The target is the J domain of the chaperone protein DnaJ from Rhodopseudomonas sp.

Target sequence: CYYETLEVERNADDSTLKSAFRKLAMKWHPDRNPGDPQCEIKFKEINEAYEVLKDGDKRAAYDRYG

Starting minibinder: SVIMELLKAANELADSVGAEAAMKNLKKLAKLVSKYAGYLSKSDVRKIRALLSRAEALIKRYDPNDKKLQKQIEDTADDIFYILANPQ

A model of the two together, with the target as the first chain:
């Protein structure tokens, strides 16, 4: 679940989603954790979730079908 | 690290409340981007500088009753953050 990935509630507004993304992106950034495959996986997961949830049309589709 | 310092500054801009804090944080981020431009691709620097100019223009028009403007400022800062987090 993308909402669980970003550690936010399903009804989070855009500002909450963006703030959560930035916090997690800094935590799991490869530059902070060089060579750690767990961090690379987590960072990719966070970006995937954010790409869908930051876009209103993609988010609406995800909420309906996902 | 350089990227982490840049990300922190972009986050501070995105979280800014009020025109004074936003302008202060924008100038801080702009200085860091110029200082550390060598760590970034030319394409990323060009995109970030365009976004910084846009953010400055939006902050100069700041109106606490204009929620659309406030969202535009946050969105612009978030775009800068995203480029810094995911460099080309």
């Amino acid at each position: 679940c993308y909402y669980e990935t970003l550690e936010v509630e399903r009804n989070a507004d855009d500002s909450t989603l963006k703030s959560a993304f930035r916090k997690l992106a800094m935590k799991w950034h490869p530059d902070r954790n060089p060579g750690d495959p767990q961090c690379e996986i987590k960072f990719k997961e966070i970006n995937e979730a954010y790409e869908v949830l930051k876009d209103g049309d993609k988010r609406a589709a995800y909420d309906r079908y996902g | 690290s350089v990227i982490m310092e840049l990300l922190k500054a972009a986050n501070e801009l995105a979280d800014s409340v009020g025109a004074e804090a936003a302008m202060k944080n924008l100038k801080k981020l702009a200085k860091l981007v110029s200082k550390y431009a060598g760590y970034l691709s030319k394409s990323d620097v060009r995109k970030i500088r365009a976004l910084l100019s846009r953010a400055e223009a939006l902050i100069k028009r700041y109106d606490p009753n204009d929620k659309k403007l406030q969202k535009q400022i946050e969105d612009t800062a978030d775009d800068i953050f995203y480029i810094l987090a995911n460099p080309q």

Every structure and change in binding here is predicted, not measured.

## Round 1

Would p.Ala14Tyr/p.Asn86Asp tighten or loosen the starting binder's grip on the target?

Prediction: Loosen it greatly. In binder helix 1, Tyr14 keeps alanine's contact with target Arg22 and adds Lys18, but binder Asn11 stops resting against Arg22. Loop residue Asp86 loses asparagine's hydrogen bond to target Asn47. Crowding or the lost bond could be responsible, and the start remains the running best.

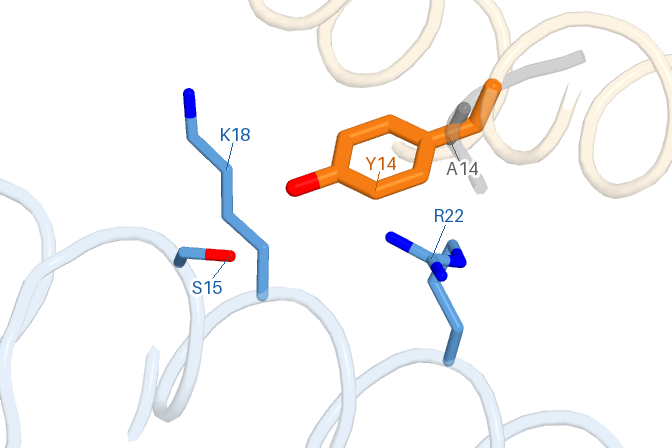
Replacement p.Ala14Tyr, with the old side chain gray, the new one orange, and target Ser15, Lys18 and Arg22 blue. These views use one predicted model apiece and draw its polar contacts as dashes; the discussion ignores those that don't recur across predictions.

## Round 2

Is binding gained or reduced with p.Asp15Ala/p.Phe81His?

Prediction: Sharply reduced. The variant cannot be placed reliably on the target. Binder Asp15 normally forms a salt bridge with target Arg22, while Phe81, in helix 4, covers target Phe21, Arg22, Ala25 and Met26. Alanine removes the charge, and polar histidine probably suits that largely hydrophobic patch less well.

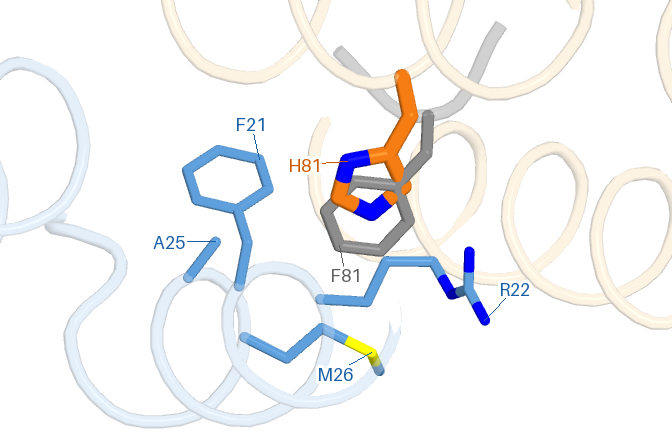
Replacement p.Phe81His beside target Phe21, Arg22, Ala25 and Met26.

## Round 3

Tell me plainly: does p.Leu7Arg/p.Asn11Leu/p.Tyr82Gln help or harm binding?

Prediction: Harms it badly. No dependable binding arrangement emerges. Arginine puts a charge where binder Leu7 meets target Met26 and His29, and leucine cannot reproduce Asn11's hydrogen bond to target Arg22. Glutamine removes the Tyr82 ring that lies against target Phe21 and Tyr50. Any of these could matter.

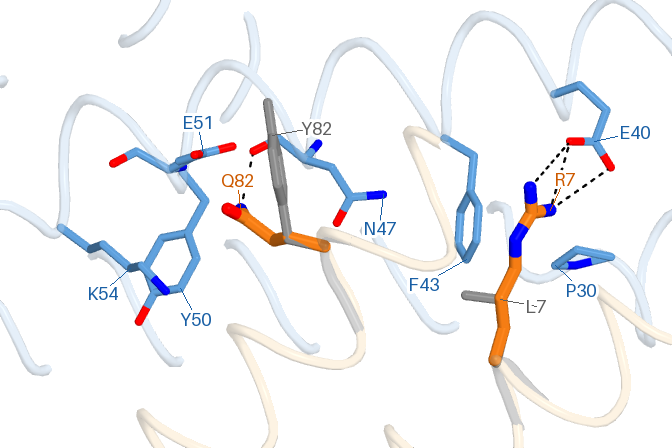
Replacements p.Tyr82Gln/p.Leu7Arg, with the old binder overlaid on the new pose, and target residues including Phe43, Asn47, Tyr50 and Glu51.

## Round 4

Would p.Leu7Trp/p.Ala14Tyr tighten or loosen the grip?

Prediction: Loosen it severely. In the running best, Leu7 fits against target Met26 and His29, and Ala14 against target Arg22. Large rings may overcrowd this face of helix 1, though the modelled complex is too uncertain to show how.

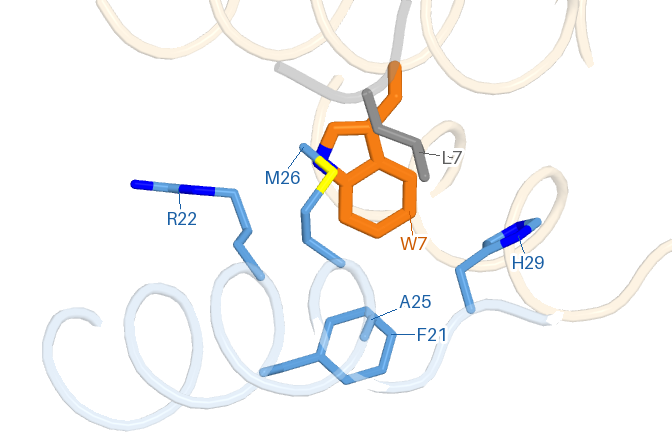
Replacement p.Leu7Trp with target Phe21, Arg22, Ala25, Met26 and His29.

## Round 5

Is binding gained or reduced with p.Ile3Thr/p.Glu74Arg/p.Leu84Tyr?

Prediction: Reduced. Early in helix 1, Thr3 turns isoleucine's contact with target Asp31 into a hydrogen bond and reaches target His29. In helix 4, Arg74 loses glutamate's hydrogen bond to target Ser15, while Tyr84, like leucine, only grazes His29. Binder Asp78 also loses its bond to target Tyr50. Added positive charge near target Lys18 and Arg22 may contribute.

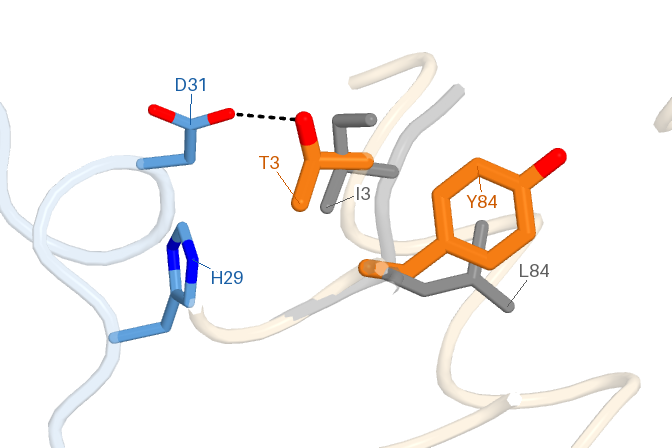
Replacements p.Ile3Thr/p.Leu84Tyr near target His29 and Asp31.

## Round 6

Plainly, does p.Phe81Tyr/p.Tyr82Gln/p.Ala85Leu help or harm binding?

Prediction: Harms it greatly. The binder finds no convincing position. These helix 4 replacements add a hydroxyl at the hydrophobic patch around target Ala25, remove the ring against target Tyr50, and add bulk where the binder's backbone bonds to target His29. Their effects cannot be separated.

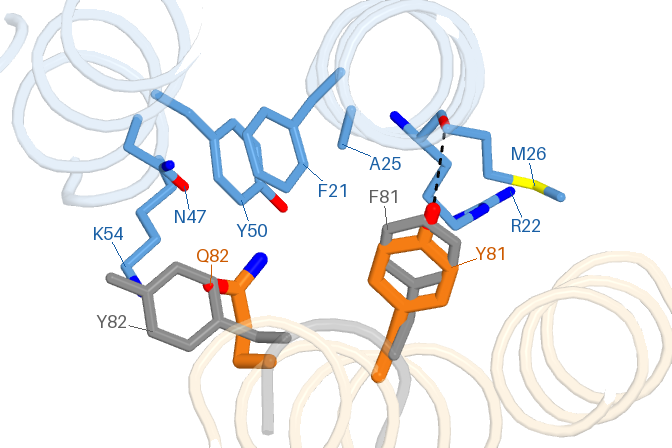
Replacements p.Phe81Tyr/p.Tyr82Gln with target residues including Phe21, Ala25, Met26 and Tyr50.

## Round 7

Would p.Ala14Glu/p.Asn86Met tighten or loosen the grip?

Prediction: Neither, likely. Binder Glu14 adds a salt bridge to alanine's contact with target Arg22, but binder Asp78 loses its own, suggesting the arginine merely swaps partners. Met86 touches target Asn47 without asparagine's hydrogen bond. Neither replacement is kept.

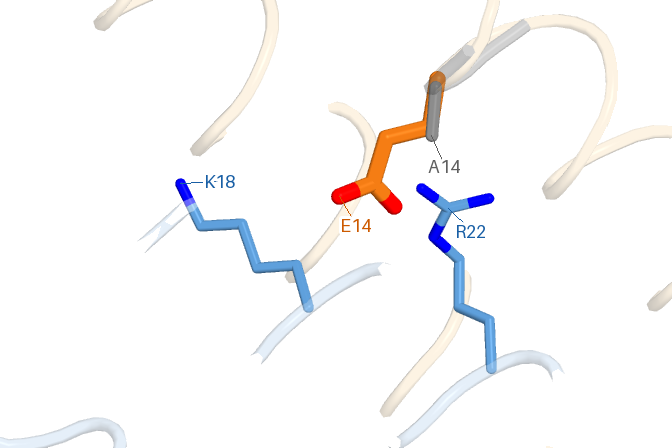
Replacement p.Ala14Glu beside target Lys18 and Arg22.

## Round 8

Is binding gained or reduced with p.Asp75Lys/p.Leu84Pro/p.Ala85Leu?

Prediction: Reduced. Binder Lys75 replaces a salt bridge to target Lys18 with a like charge, and Pro84 loses a faint contact with target His29 and may distort helix 4. Leu85 trades the backbone bond to His29 for contact with target Phe21, Ala25 and Phe43. Meanwhile binder Phe81 leaves target Phe21, and binder Lys71 loses its salt bridge to target Asp14.

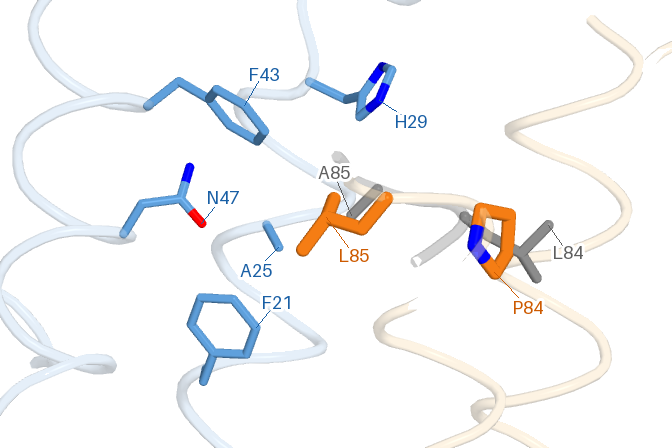
Replacements p.Ala85Leu/p.Leu84Pro with target Phe21, Ala25, His29, Phe43 and Asn47.

## Round 9

Tell me plainly: does p.Ala14Asn/p.Glu74Tyr help or harm binding?

Prediction: Neither, really. Binder Asn14 meets target Arg22 as alanine does, while Tyr74 gives up the hydrogen bond to target Ser15 and just brushes Lys18. Binder Leu7 leaves target Met26, and binder Asp78 loses its salt bridge to Arg22. These contacts may be dispensable; the start stays the running best.

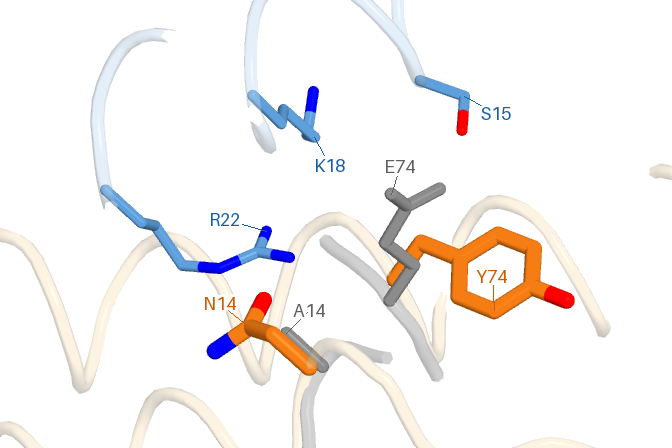
Replacements p.Glu74Tyr/p.Ala14Asn near target Ser15, Lys18 and Arg22.

## Round 10

Would p.Glu74Ser/p.Leu84Ile tighten or loosen the grip?

Prediction: Tighten it. Both helix 4 replacements enter the running best, although the contacts do not explain the gain. Neither new residue holds the target steadily: Glu74's bond to target Ser15 and Leu84's faint contact with target His29 disappear. Binder Asp75 also now lies near the like charge of target Asp14.

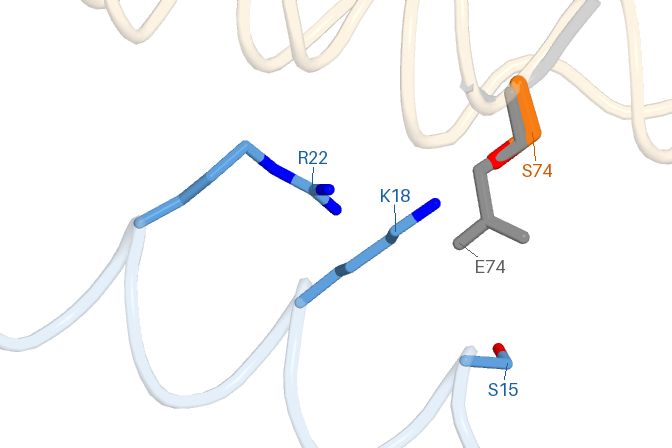
Replacement p.Glu74Ser with target Ser15, Lys18 and Arg22.

## Round 11

Is binding gained or reduced with p.Ala14Ser/p.Lys71Tyr/p.Asp75Trp on the new running best?

Prediction: Greatly reduced. Binder Ser14 still meets target Arg22. In helix 4, Tyr71 loses lysine's salt bridge to target Asp14, and Trp75 leans on target Lys18 without aspartate's charge pairing. This charged edge of the target plausibly prefers complementary charges to aromatic rings.

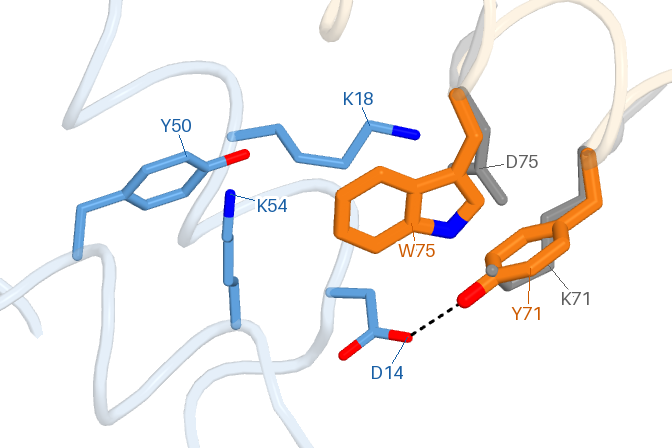
Replacements p.Asp75Trp/p.Lys71Tyr with target Asp14, Lys18, Tyr50 and Lys54.

## Round 12

Put plainly, does p.Ile3Leu/p.Lys71Glu help or harm binding?

Prediction: Harms it. Binder Leu3 preserves the contact with target Asp31, whereas Glu71 has no lasting partner. Losing lysine's salt bridge to target Asp14 seems the likelier cause, even though like-charge encounters with target Lys18 and Asp14 also vanish.

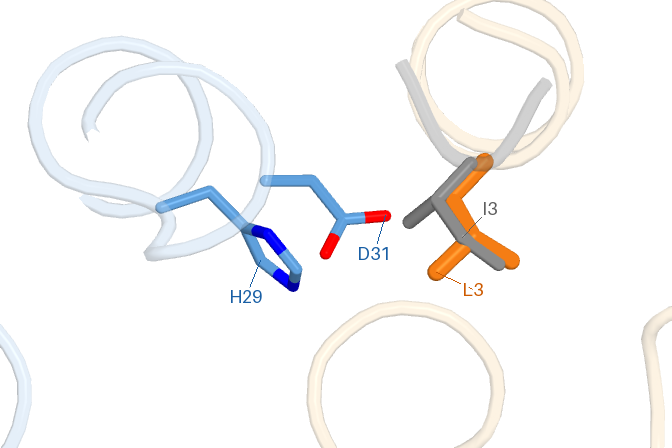
Replacement p.Ile3Leu beside target His29 and Asp31.

## Round 13

Would p.Met4Leu/p.Asn11Tyr/p.Asp75Trp tighten or loosen the grip?

Prediction: Loosen it drastically. With no trustworthy placement, only the old contacts offer clues. Flexible Met4 in binder helix 1 spans target Met26, His29 and Arg32, which branched leucine may not manage. Asn11's hydrogen bond to target Arg22 is also at risk, and tryptophan cannot form Asp75's salt bridge to target Lys18.

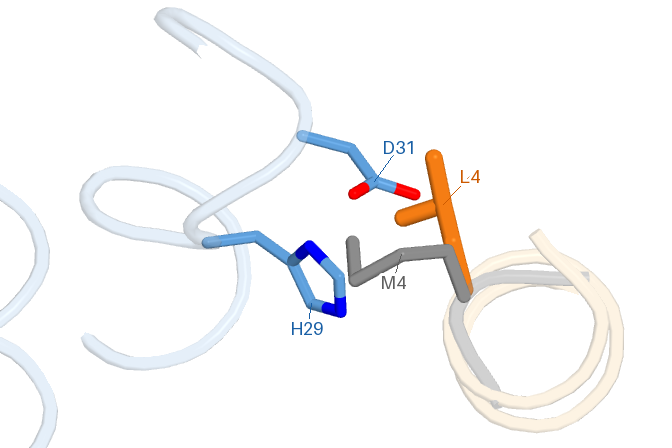
Replacement p.Met4Leu near target His29 and Asp31, with the old binder overlaid on the new pose.

## Round 14

Is binding gained or reduced with p.Met4Asn/p.Ala14Tyr/p.Phe81Glu?

Prediction: Heavily reduced. How this variant would sit is unclear. Binder Met4 and Phe81, both covering target Met26, become polar and charged respectively, and burying glutamate there is probably costly. Tyr14 again brings bulk beside target Arg22.

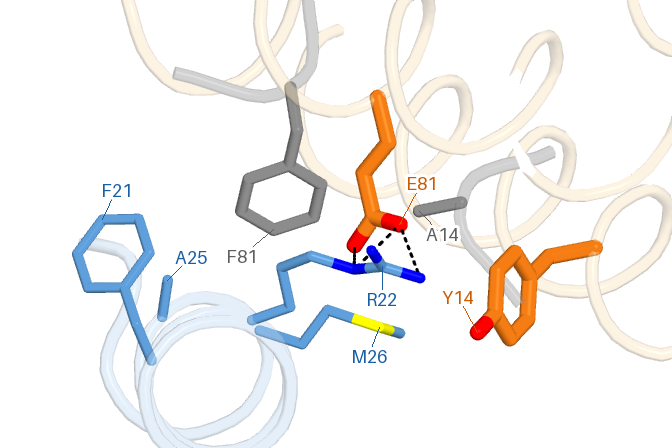
Replacements p.Phe81Glu/p.Ala14Tyr with target Phe21, Arg22, Ala25 and Met26.

## Round 15

Tell me plainly: does p.Asn11Asp/p.Asn65Asp help or harm binding?

Prediction: Harms it. Binder Asp11 stays against target Arg22 and Met26, exchanging a hydrogen bond to Arg22 for a salt bridge. Binder loop position 65 has no stable target contact in either form. The contacts leave the loss unexplained, though stripping water from Asp11 may cost more than the bridge returns.

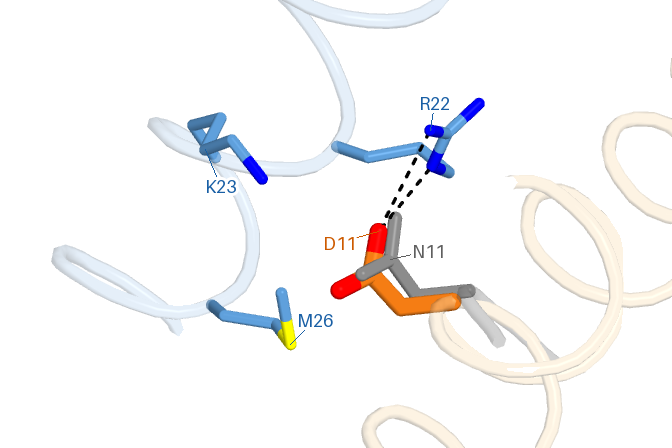
Replacement p.Asn11Asp beside target Arg22, Lys23 and Met26.

## Round 16

Would p.Arg49Gln/p.Ser74Glu/p.Asp78Phe tighten or loosen the grip?

Prediction: Tighten it. All three join the running best. Binder Asp78 touches target Lys18 and pairs with Arg22; Phe78 instead nestles among target Lys18, Phe21, Arg22 and Tyr50. Their rings and long carbon stems should suit phenylalanine, extending the hydrophobic face of helix 4.

Binder Gln49, in helix 3, stays out of the interface like the arginine before it, and the restored Glu74 only skims target Ser15, Ser19 and Arg22. Binder Met4 gains target Asp31, while binder Asn11 retains only its hydrogen bond. Phe78 is a plausible source of the gain, but is never tested alone.

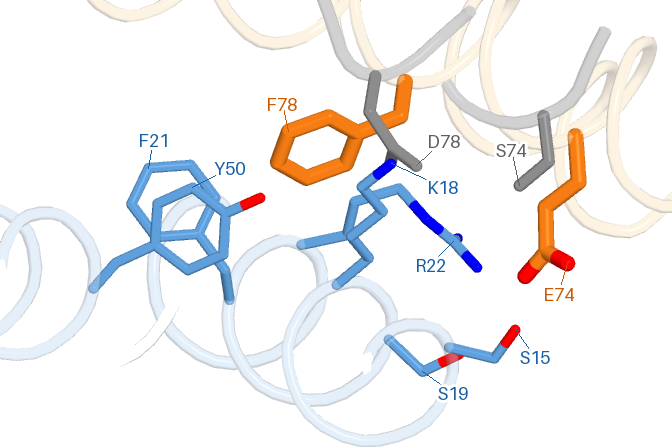
Replacements p.Asp78Phe/p.Ser74Glu with target Ser15, Lys18, Ser19, Phe21, Arg22 and Tyr50.

## Round 17

Is binding gained or reduced with p.Asn11Trp/p.Asp15Trp?

Prediction: Sharply reduced. Binder Trp11 lies across target Arg22, Lys23 and Met26, while Trp15 finds no consistent partner. The original hydrogen bond and salt bridge to Arg22 are both gone, and broader contact apparently cannot compensate.

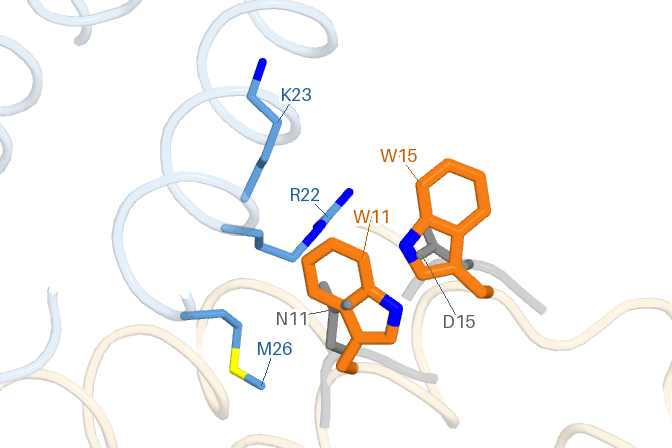
Replacements p.Asn11Trp/p.Asp15Trp near target Arg22, Lys23 and Met26.

## Which design is best overall?

The round 16 design is predicted to bind far better than the start, with a confidently modelled interface. Position 74 is glutamate again, so the net change is p.Arg49Gln/p.Asp78Phe/p.Leu84Ile.

Final minibinder: SVIMELLKAANELADSVGAEAAMKNLKKLAKLVSKYAGYLSKSDVRKIQALLSRAEALIKRYDPNDKKLQKQIEDTAFDIFYIIANPQ

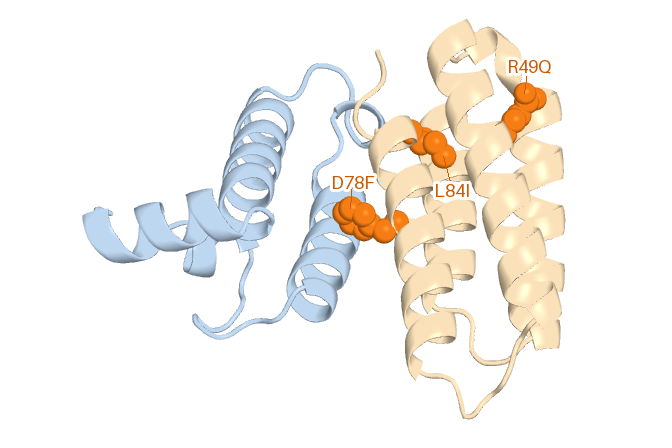
The final complex, with the target pale blue, the binder pale orange and side chains that differ from the start as orange spheres.

## What does this target want from a binder?

The predictions favor an aromatic face on binder helix 4, where Phe78, Phe81 and Tyr82 cover the patch around target Phe21, Ala25 and Tyr50. On helix 1, they favor hydrophobic Met4 and Leu7 against target Met26 and His29, with neutral Asn11 and acidic Asp15 holding target Arg22. At the edge, they favor complementary charges: binder Lys71 for target Asp14, and binder Asp75 for target Lys18. Binder positions 74 and 86 appear more tolerant.

Because replacements come in groups, the cautions are inferences. The predictions disfavor large rings at binder positions 7, 11, 14 and 15, more polar residues at 81, losing the ring at 82, and removing or reversing the charges at 71 and 75.